Designing a nanobody against a surface-adhesin protein E-like domain

The target, a surface-adhesin protein E-like domain-containing protein from Pseudomonadota: MHKIFYLSVFFFLFPSHVFSEWNVIAENEEAKIFVDPGSIRKVDKGVKSIWALKNFKKDNRKINSRQFKLEFDCENDEFRRMIRVSFSGHFSSGLPIKDYFKPEDWRSIDDDELFKALFQKTCKKIN

The starting nanobody: QVQLQESGGGLVQPGGSLRLSCIASGRTSSIFYMGWFRQVPGKERTFVSGILLEFGLTYYVNSVKGRFTISRDRAKNTVYLQMNSLKPEDTAVYYCAAVTDTDYSEYWGQGTQVTVSS

Backbone model:
């Protein structure tokens, strides 16, 4: 009499993210804003952070893209930039360029229409 | 002062794989960016891949996406470039670069040759 051992197949129900996936969230005449949704973190009560890429449309700039670590106060509708990294190439290609930057104070999301769109996604205000 | 040492280059057939390593030594505590660049004789050094070390954010030139993977070992101050599905046009000297957050000083390794011969 042969006993058959159970084979458990662990089925991962969630699709894998495509991590080359910087999604366009907003744009204006000068730049597109891309986000990394996988970078969203809770950093304090009602405060979330996210990484965003600002990719300039015009060529032949000294700085052709910037990455920002943003914090959003989802309760007070405010944002601040905590980290800025500037790149010589588009899509953060090339070397970082010297860019004096200090963490900002909180500002209203109404002060920046591009980051307002990112706020709505990060804080889930669309629902 | 930072020193960078690449390794892992060599001769490989098309479709093969190599893993490059870049070890940083010296005053490494302010390094915030490391990246891989490549150079074909007579041409400018061009970007391949980069990583923001603290956050693990990675970037790739389009021609290597899906084939090359940059990664890091924080404990060893080492960055890797896993190169899969190699093509003859990947033949170059590969250079490691690092940038410090205190003064944005650039540091470069001496390079490692990668040759993909058909």
């Amino acid at each position: 009499m042969h006993k058959i051992f159970y084979l458990s197949v662990f089925f991962f129900l969630f699709p894998s993210h495509v991590f080359s996936e910087w999604n366009v969230i907003a744009e204006n005449e000068e730049a597109k804003i891309f986000v990394d949704p996988g970078s969203i973190r809770k950093v304090d009560k009602g405060v979330k952070s996210i990484w965003a890429l600002k990719n300039f449309k015009k060529d032949n700039r000294k700085i052709n893209s910037r990455q920002f670590k943003l914090e959003f106060d989802c309760e007070n509708d405010e944002f601040r930039r905590m980290i800025r990294v500037s790149f010589s190439g588009h899509f953060s290609s090339g070397l970082p360029i010297k860019d004096y930057f200090k963490p900002e104070d909180w500002r209203s999301i109404d002060d920046d229409e591009l980051f307002k769109a990112l706020f709505q996604k990060t804080c889930k205000k669309i629902n | 002062q930072v020193q960078l040492q690449e390794s892992g280059g060599g001769l490989v057939q098309p479709g093969g794989s190599l893993r490059l390593s870049c070890i940083a030594s010296g005053r490494t505590s302010s390094i915030f960016y490391m990246g891989w660049f490549r150079q074909v004789p007579g041409k400018e050094r061009t970007f391949v891949s980069g990583i923001l070390l603290e956050f693990g954010l990675t970037y790739y030139v389009n021609s290597v996406k899906g084939r090359f993977t940059i990664s890091r070992d924080r404990a060893k101050n080492t960055v890797y470039l896993q190169m899969n599905s190699l093509k003859p046009e990947d033949t170059a000297v590969y250079y490691c670069a690092a940038v410090t957050d205190t003064d944005y000083s650039e540091y470069w390794g001496q390079g490692t040759q990668v040759t993909v011969s058909s």

The site has two adjoining parts. Target strands present Trp51, Ile83, Val85 and Phe87 alongside the polar Asp36 and Gln67, and the nanobody meets this surface with CDR2. A target loop, running from Phe91 to Asp99, lies against CDR1, CDR3 and the nanobody's framework residues Phe37, Phe47 and Trp108. Numbering is sequential along each chain and follows no antibody scheme. All structures and binding effects here are computed rather than measured, so they may be mistaken.

With the starting nanobody as the baseline, the first replacement is Tyr33 to Ala in CDR1. The tyrosine hydrogen-bonds to the backbone of target Gly94 and rests on Leu95 and Pro96 in the same loop. The predicted effect is strongly negative. No reliable pose emerges, plausibly because a methyl group can supply neither the bond nor the packing.

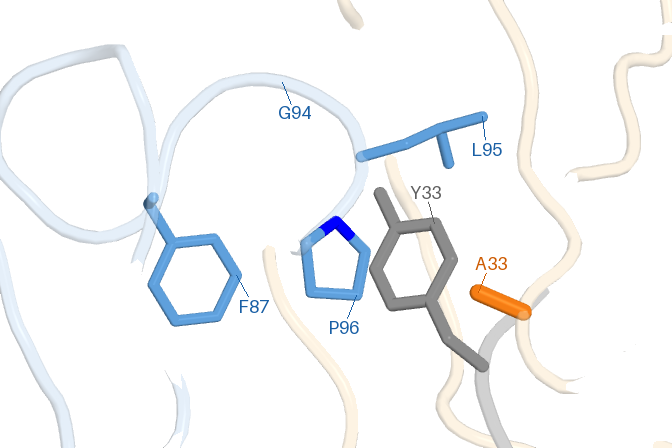
Tyr33 to Ala, with the old side chain gray, the new one orange, and target Phe87, Gly94, Leu95 and Pro96 blue. Each close-up shows one of several predicted models, with close polar atoms joined by dashes; some don't hold up in repeat predictions, and the text doesn't count them.

In CDR3, Tyr104 to Ala replaces a ring lying along target Pro96, Ile97 and Lys98. The modelled interaction gets weaker. Alanine reaches only Lys98, and the nanobody shifts, bringing its Val99 onto target Leu95 and Pro96 while its Leu52 leaves target Val85. The ring probably helps set the docking position.

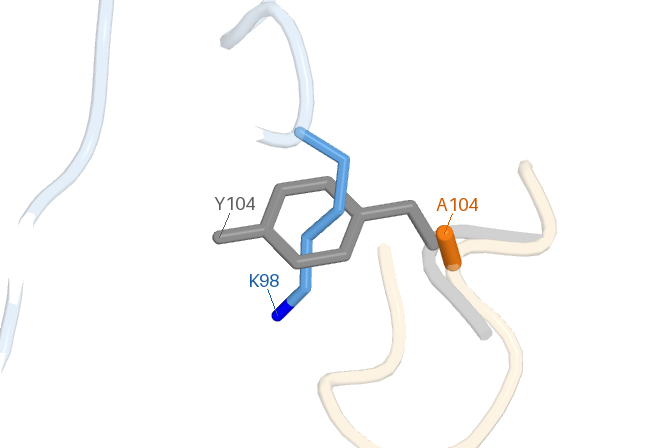
Tyr104 to Ala near target Lys98, with the old binder superposed on the new pose.

Tyr104 to Val offers that same stretch of target loop a branched hydrophobic side chain. This design is less likely to bind, by the model, and its placement is uncertain. Hydrophobicity without the ring's reach seems insufficient.

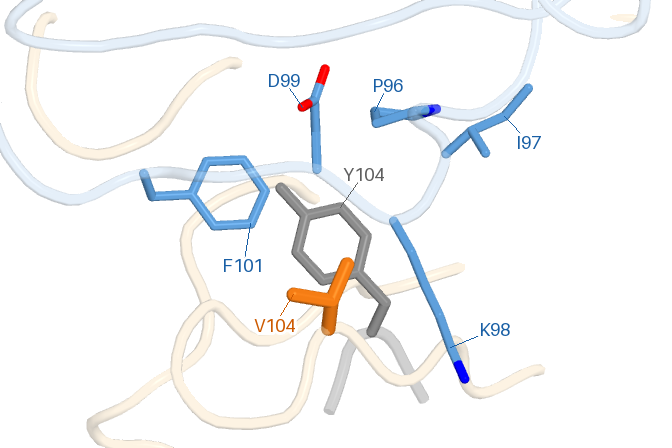
Tyr104 to Val beside target Pro96, Ile97 and Lys98.

Leu52 to Phe enlarges a CDR2 residue that sits against target Val85. The predicted effect is negative. There is no dependable pose to interpret, though the ring may be too bulky for the space leucine fills.

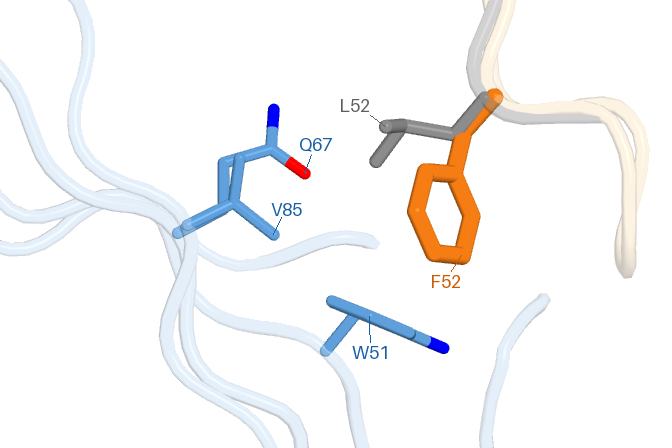
Leu52 to Phe, superposed on the earlier pose, with target Trp51, Gln67 and Val85.

Tyr33 to Met puts a flexible chain where the ring meets target Gly94, Leu95 and Pro96. The modelled interaction becomes much weaker, with no settled pose. Methionine retains much of the bulk, which suggests that the flat ring, its hydroxyl or both are needed.

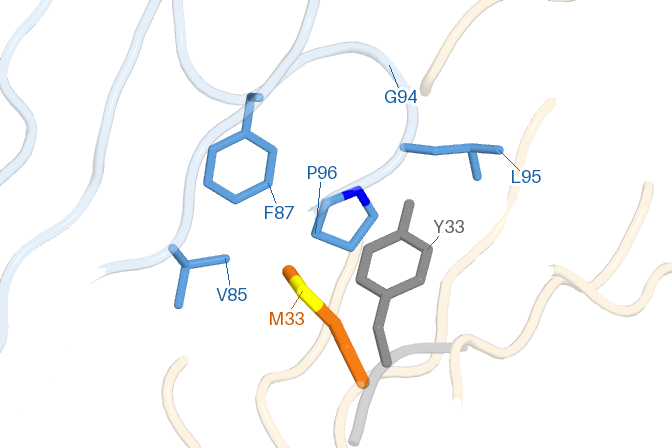
Tyr33 to Met among target Phe87, Gly94, Leu95 and Pro96.

Asp103 to Thr changes a CDR3 residue that has no consistent contact with the target. By the model, the design is far less likely to bind, and it cannot be placed reliably. The contacts do not explain this; an effect on the shape of CDR3 is one possibility.

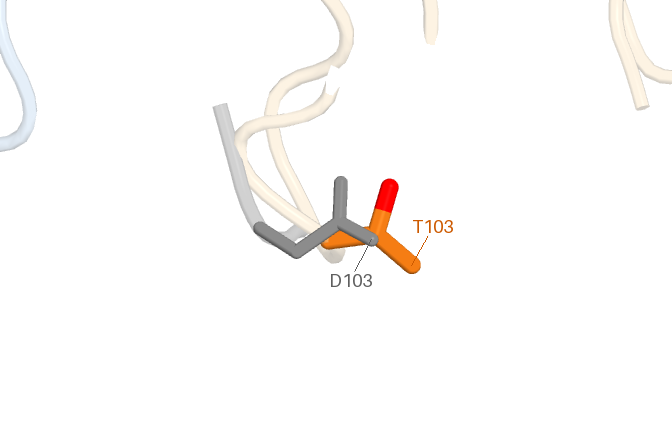
Asp103 to Thr, superposed on the earlier pose, with no target residue near enough to draw.

Tyr59 to Ser shortens a CDR2 side chain that touches target Gln67, Phe87 and Ser92. The predicted effect is positive, and this design becomes the baseline. The serine stays against target Ser92 and now hydrogen-bonds to its backbone. A hydroxyl held close to the main chain apparently suits this spot better than a large ring.

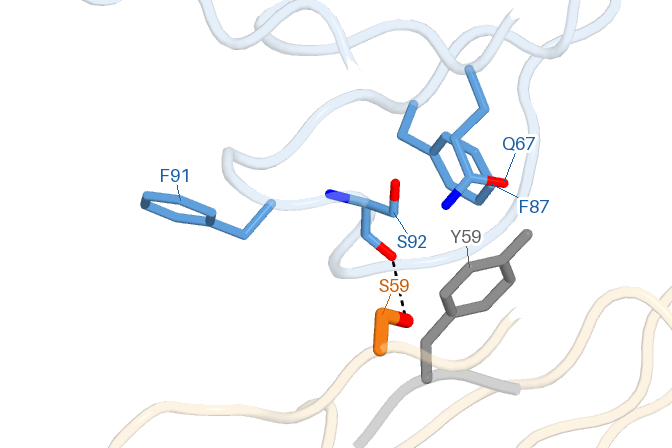
Tyr59 to Ser with target Gln67, Phe87, Phe91 and Ser92.

Nearby, Leu57 to Asp introduces a negative charge where leucine leans on target Trp51. The modelled interaction weakens sharply. In a shifted pose, the aspartate lies against target Trp22 and hydrogen-bonds to it and to Gln67. Those bonds probably cannot repay the lost Trp51 packing and the cost of bringing a carboxylate near target Asp36.

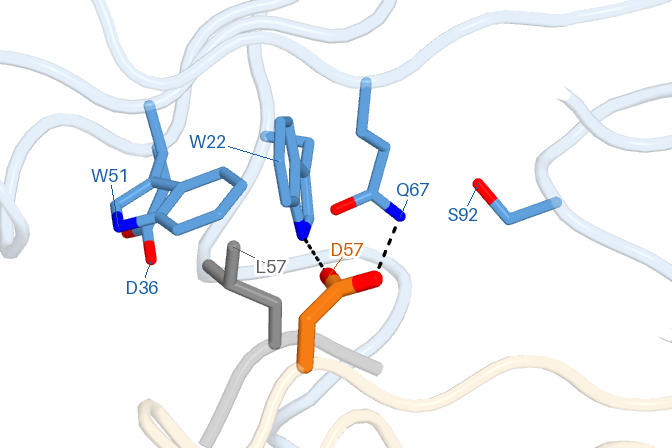
Leu57 to Asp among target Trp22, Asp36, Trp51 and Gln67.

Tyr33 to Gln substitutes an amide for the ring, which in this baseline touches target Phe87 as well as Gly94, Leu95 and Pro96. The predicted effect is strongly negative, and no trustworthy pose results. Glutamine can donate a hydrogen bond, so, taken with alanine and methionine, it points to a need for tyrosine's particular shape and reach.

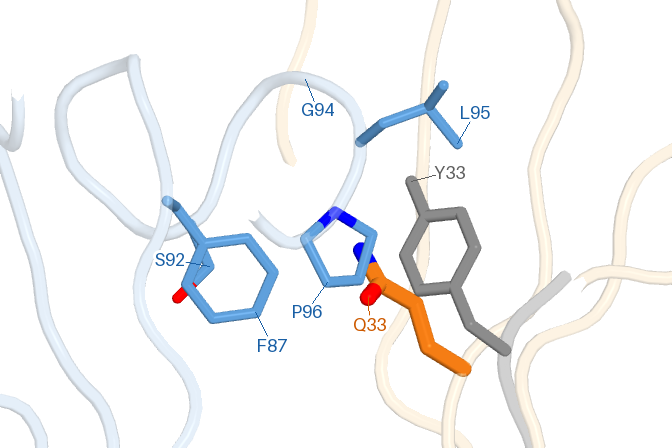
Tyr33 to Gln with target Phe87, Gly94, Leu95 and Pro96.

Tyr104 to Glu places an acid where the ring covers target Pro96, Ile97 and Lys98. Binding is less likely, by the model. The pose moves, and glutamate only grazes Ile97 and Lys98, forming no salt bridge with the lysine. Opposite charge seems a poor substitute for broad contact here.

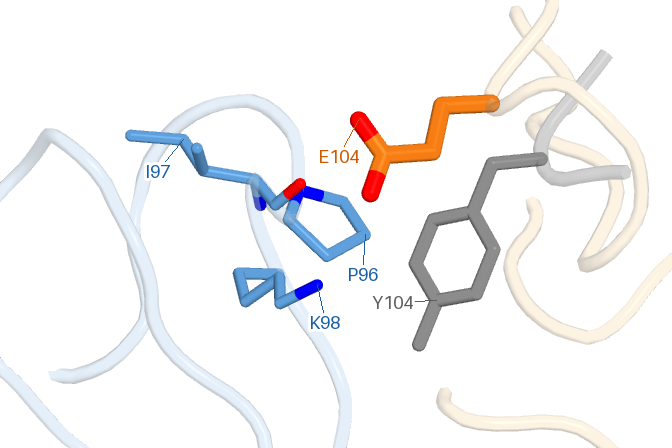
Tyr104 to Glu alongside target Pro96, Ile97 and Lys98.

Tyr104 to Gly removes the side chain that spans those same target residues. The modelled interaction gets much weaker. The nanobody repositions, glycine just brushes target Lys98 and Phe101, and binder Ser59 loses its packing against target Ser92. Added backbone flexibility may compound the loss of the ring.

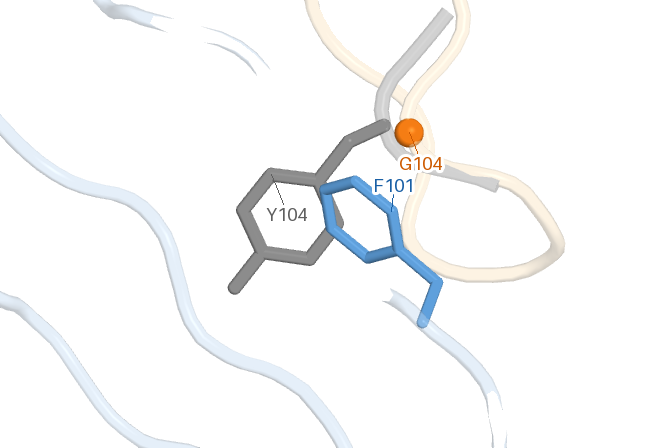
Tyr104 to Gly near target Phe101, with the old binder superposed on the new pose.

Leu57 to Arg exchanges the leucine on target Trp51 for a long, positively charged side chain. The modelled interaction gets stronger, and Arg57 joins Ser59 in the baseline. Arginine keeps the Trp51 contact, forms a salt bridge with target Asp36 and hydrogen-bonds to target Gln67, while binder Leu52 gains contact with target Phe87. Its aliphatic stem can plausibly do leucine's job, and the contrast with aspartate suggests that the sign of the charge matters.

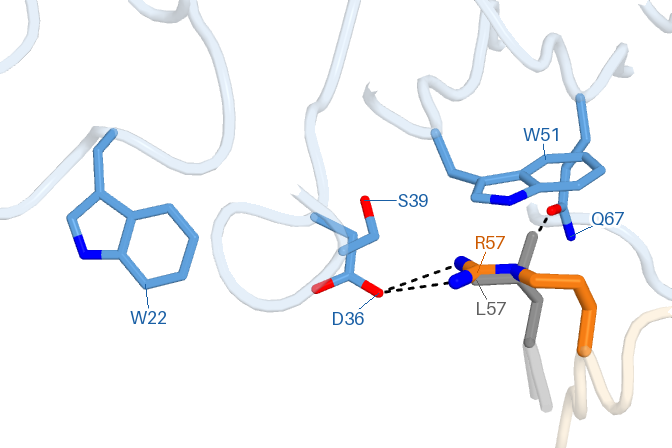
Leu57 to Arg with target Asp36, Trp51 and Gln67.

The next design combines Arg57 to Leu, Ser59 to Tyr, Thr102 to Val and Tyr104 to Asp. In the baseline, Arg57 engages target Asp36, Trp51 and Gln67, and Ser59 bonds to target Ser92. Binder Thr102 has no regular partner, while Tyr104 covers target Pro96 through Lys98. The predicted effect is strongly negative, leaving the pose unresolved. Undoing two favorable replacements and removing the ring could all contribute, but their shares, and that of Val102, cannot be separated.

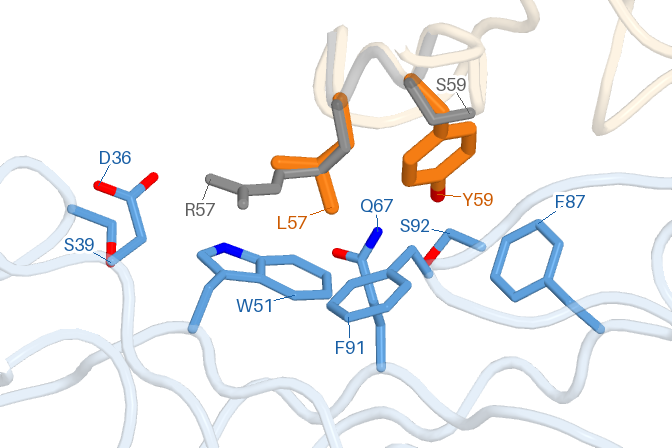
Arg57 to Leu and Ser59 to Tyr, superposed on the earlier pose, with target Asp36, Trp51, Gln67 and Ser92.

Phe55 to Leu replaces the CDR2 ring that rests on target Trp51 and Ile83. The model makes this design far less likely to bind. Leucine touches target Asp36, Ser39 and Trp51 but misses Ile83. Elsewhere, binder Phe32 picks up target Val85, and binder Glu54 gains target Trp51 and a salt bridge to target Lys69. However, binder Leu52 leaves Val85, and binder Arg57 loses its Trp51 packing and Gln67 bond. The ring appears to keep its neighbors in register.

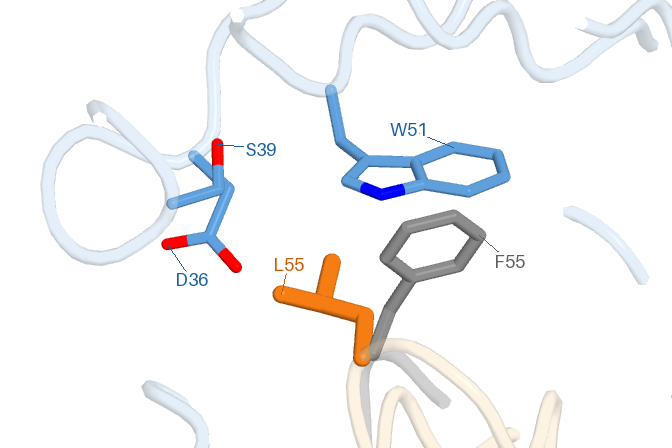
Phe55 to Leu with target Asp36, Ser39 and Trp51, the old binder superposed on the new pose.

Ser59 to Phe puts a ring in place of the hydroxyl bonded to the backbone of target Ser92. The modelled interaction weakens. Phenylalanine contacts target Gln67, Phe87 and Ser92, as the original tyrosine does, and binder Val99 reaches target Leu95. Yet the backbone bond disappears, binder Arg57 loses its bond to Gln67, and binder Leu52 comes off Phe87. A ring here probably competes with its neighbors for the same surface.

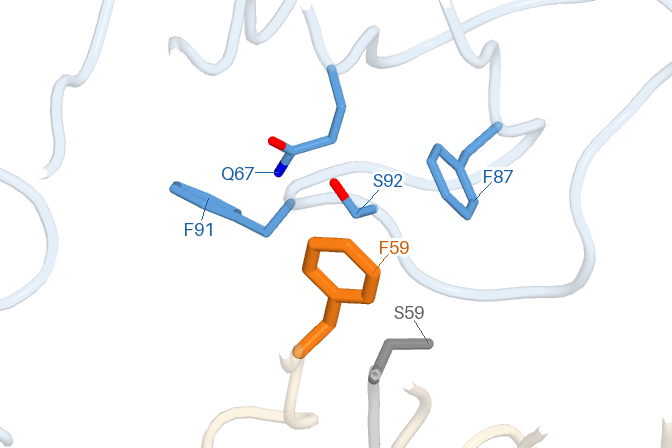
Ser59 to Phe beside target Gln67, Phe87, Phe91 and Ser92.

Another design brings together Ser30 to Arg, Phe55 to Tyr, Tyr104 to Trp and Glu106 to Thr. Ser30, in CDR1, has no steady partner; Phe55 touches target Trp51 and Ile83; Tyr104 spans target Pro96 through Lys98; and Glu106 meets target Leu95. The predicted effect is positive, and all four enter the baseline. Arg30 likewise makes no steady contact, the other three keep their predecessors' partners, and binder Val99 gains target Pro96. The broader indole may cover the loop better, and threonine may suit a leucine neighbor better than an acid does, but no single replacement can be credited.

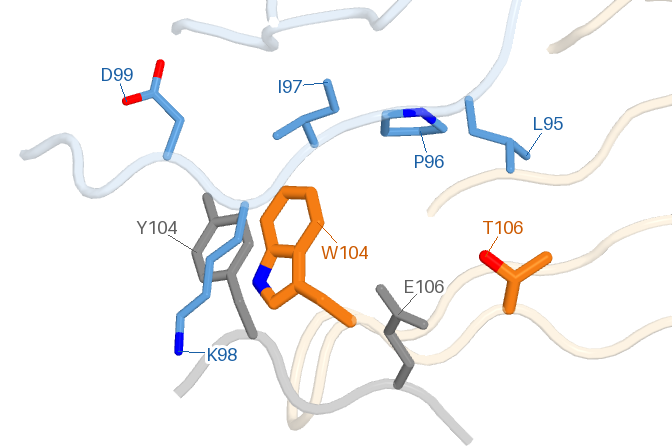
Tyr104 to Trp and Glu106 to Thr along target Leu95 through Asp99.

Tyr55 to Asp sets a short acid where the ring contacts target Trp51 and Ile83. The modelled interaction is much weaker. Aspartate retains Trp51 but loses Ile83, while binder Arg57 gains contact with target Trp22. As with leucine, the likely problem is that it takes an aromatic ring to span both hydrophobic partners.

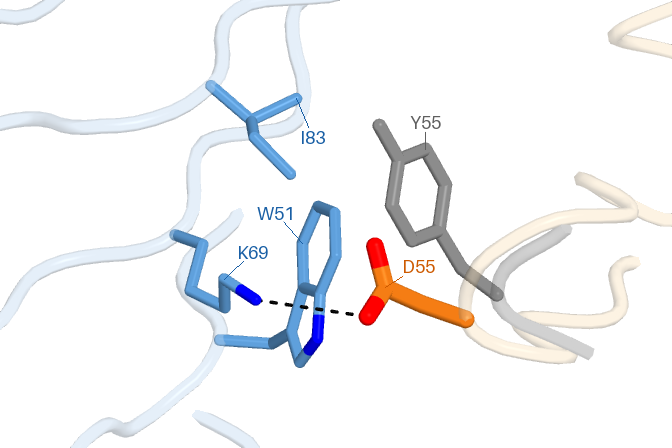
Tyr55 to Asp with target Trp51, Lys69 and Ile83.

The best design overall carries Ser30 to Arg, Phe55 to Tyr, Leu57 to Arg, Tyr59 to Ser, Tyr104 to Trp and Glu106 to Thr. By the model, it is far more likely to bind than the starting nanobody, and its interface is predicted with confidence.

Its sequence is: QVQLQESGGGLVQPGGSLRLSCIASGRTSRIFYMGWFRQVPGKERTFVSGILLEYGRTSYVNSVKGRFTISRDRAKNTVYLQMNSLKPEDTAVYYCAAVTDTDWSTYWGQGTQVTVSS

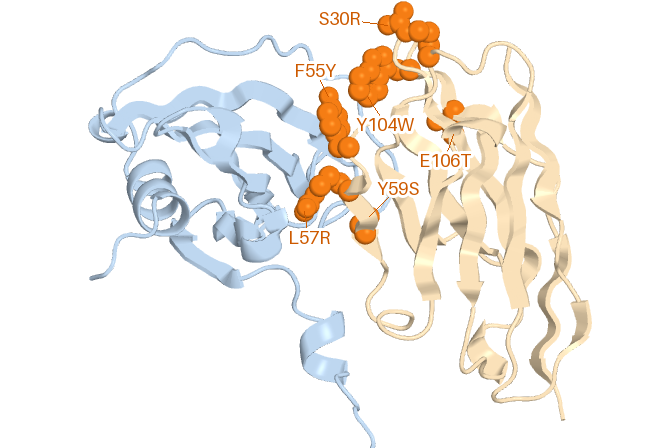
The whole final complex, with the target pale blue, the binder pale orange and the side chains that differ from the start as orange spheres.

For this target, the predictions favor aromatic side chains at three binder positions: tyrosine at 33, bonded to the backbone of target Gly94; phenylalanine or tyrosine at 55, across target Trp51 and Ile83; and tyrosine or tryptophan at 104, along target Pro96 through Lys98. In CDR2 they also favor arginine at 57, pairing with target Asp36 while covering Trp51, and a small serine at 59, reaching the backbone of target Ser92. Binder Phe32, Phe37 and Phe47 also contact the target loop but are untested, and binder Arg30, Tyr55, Trp104 and Thr106 are supported only as a group.

The predictions argue against giving up any of those three rings, placing acids at binder positions 55, 57 or 104, or putting bulky rings at 52 or 59. They also favor keeping binder Asp103, even though it has no steady contact with the target.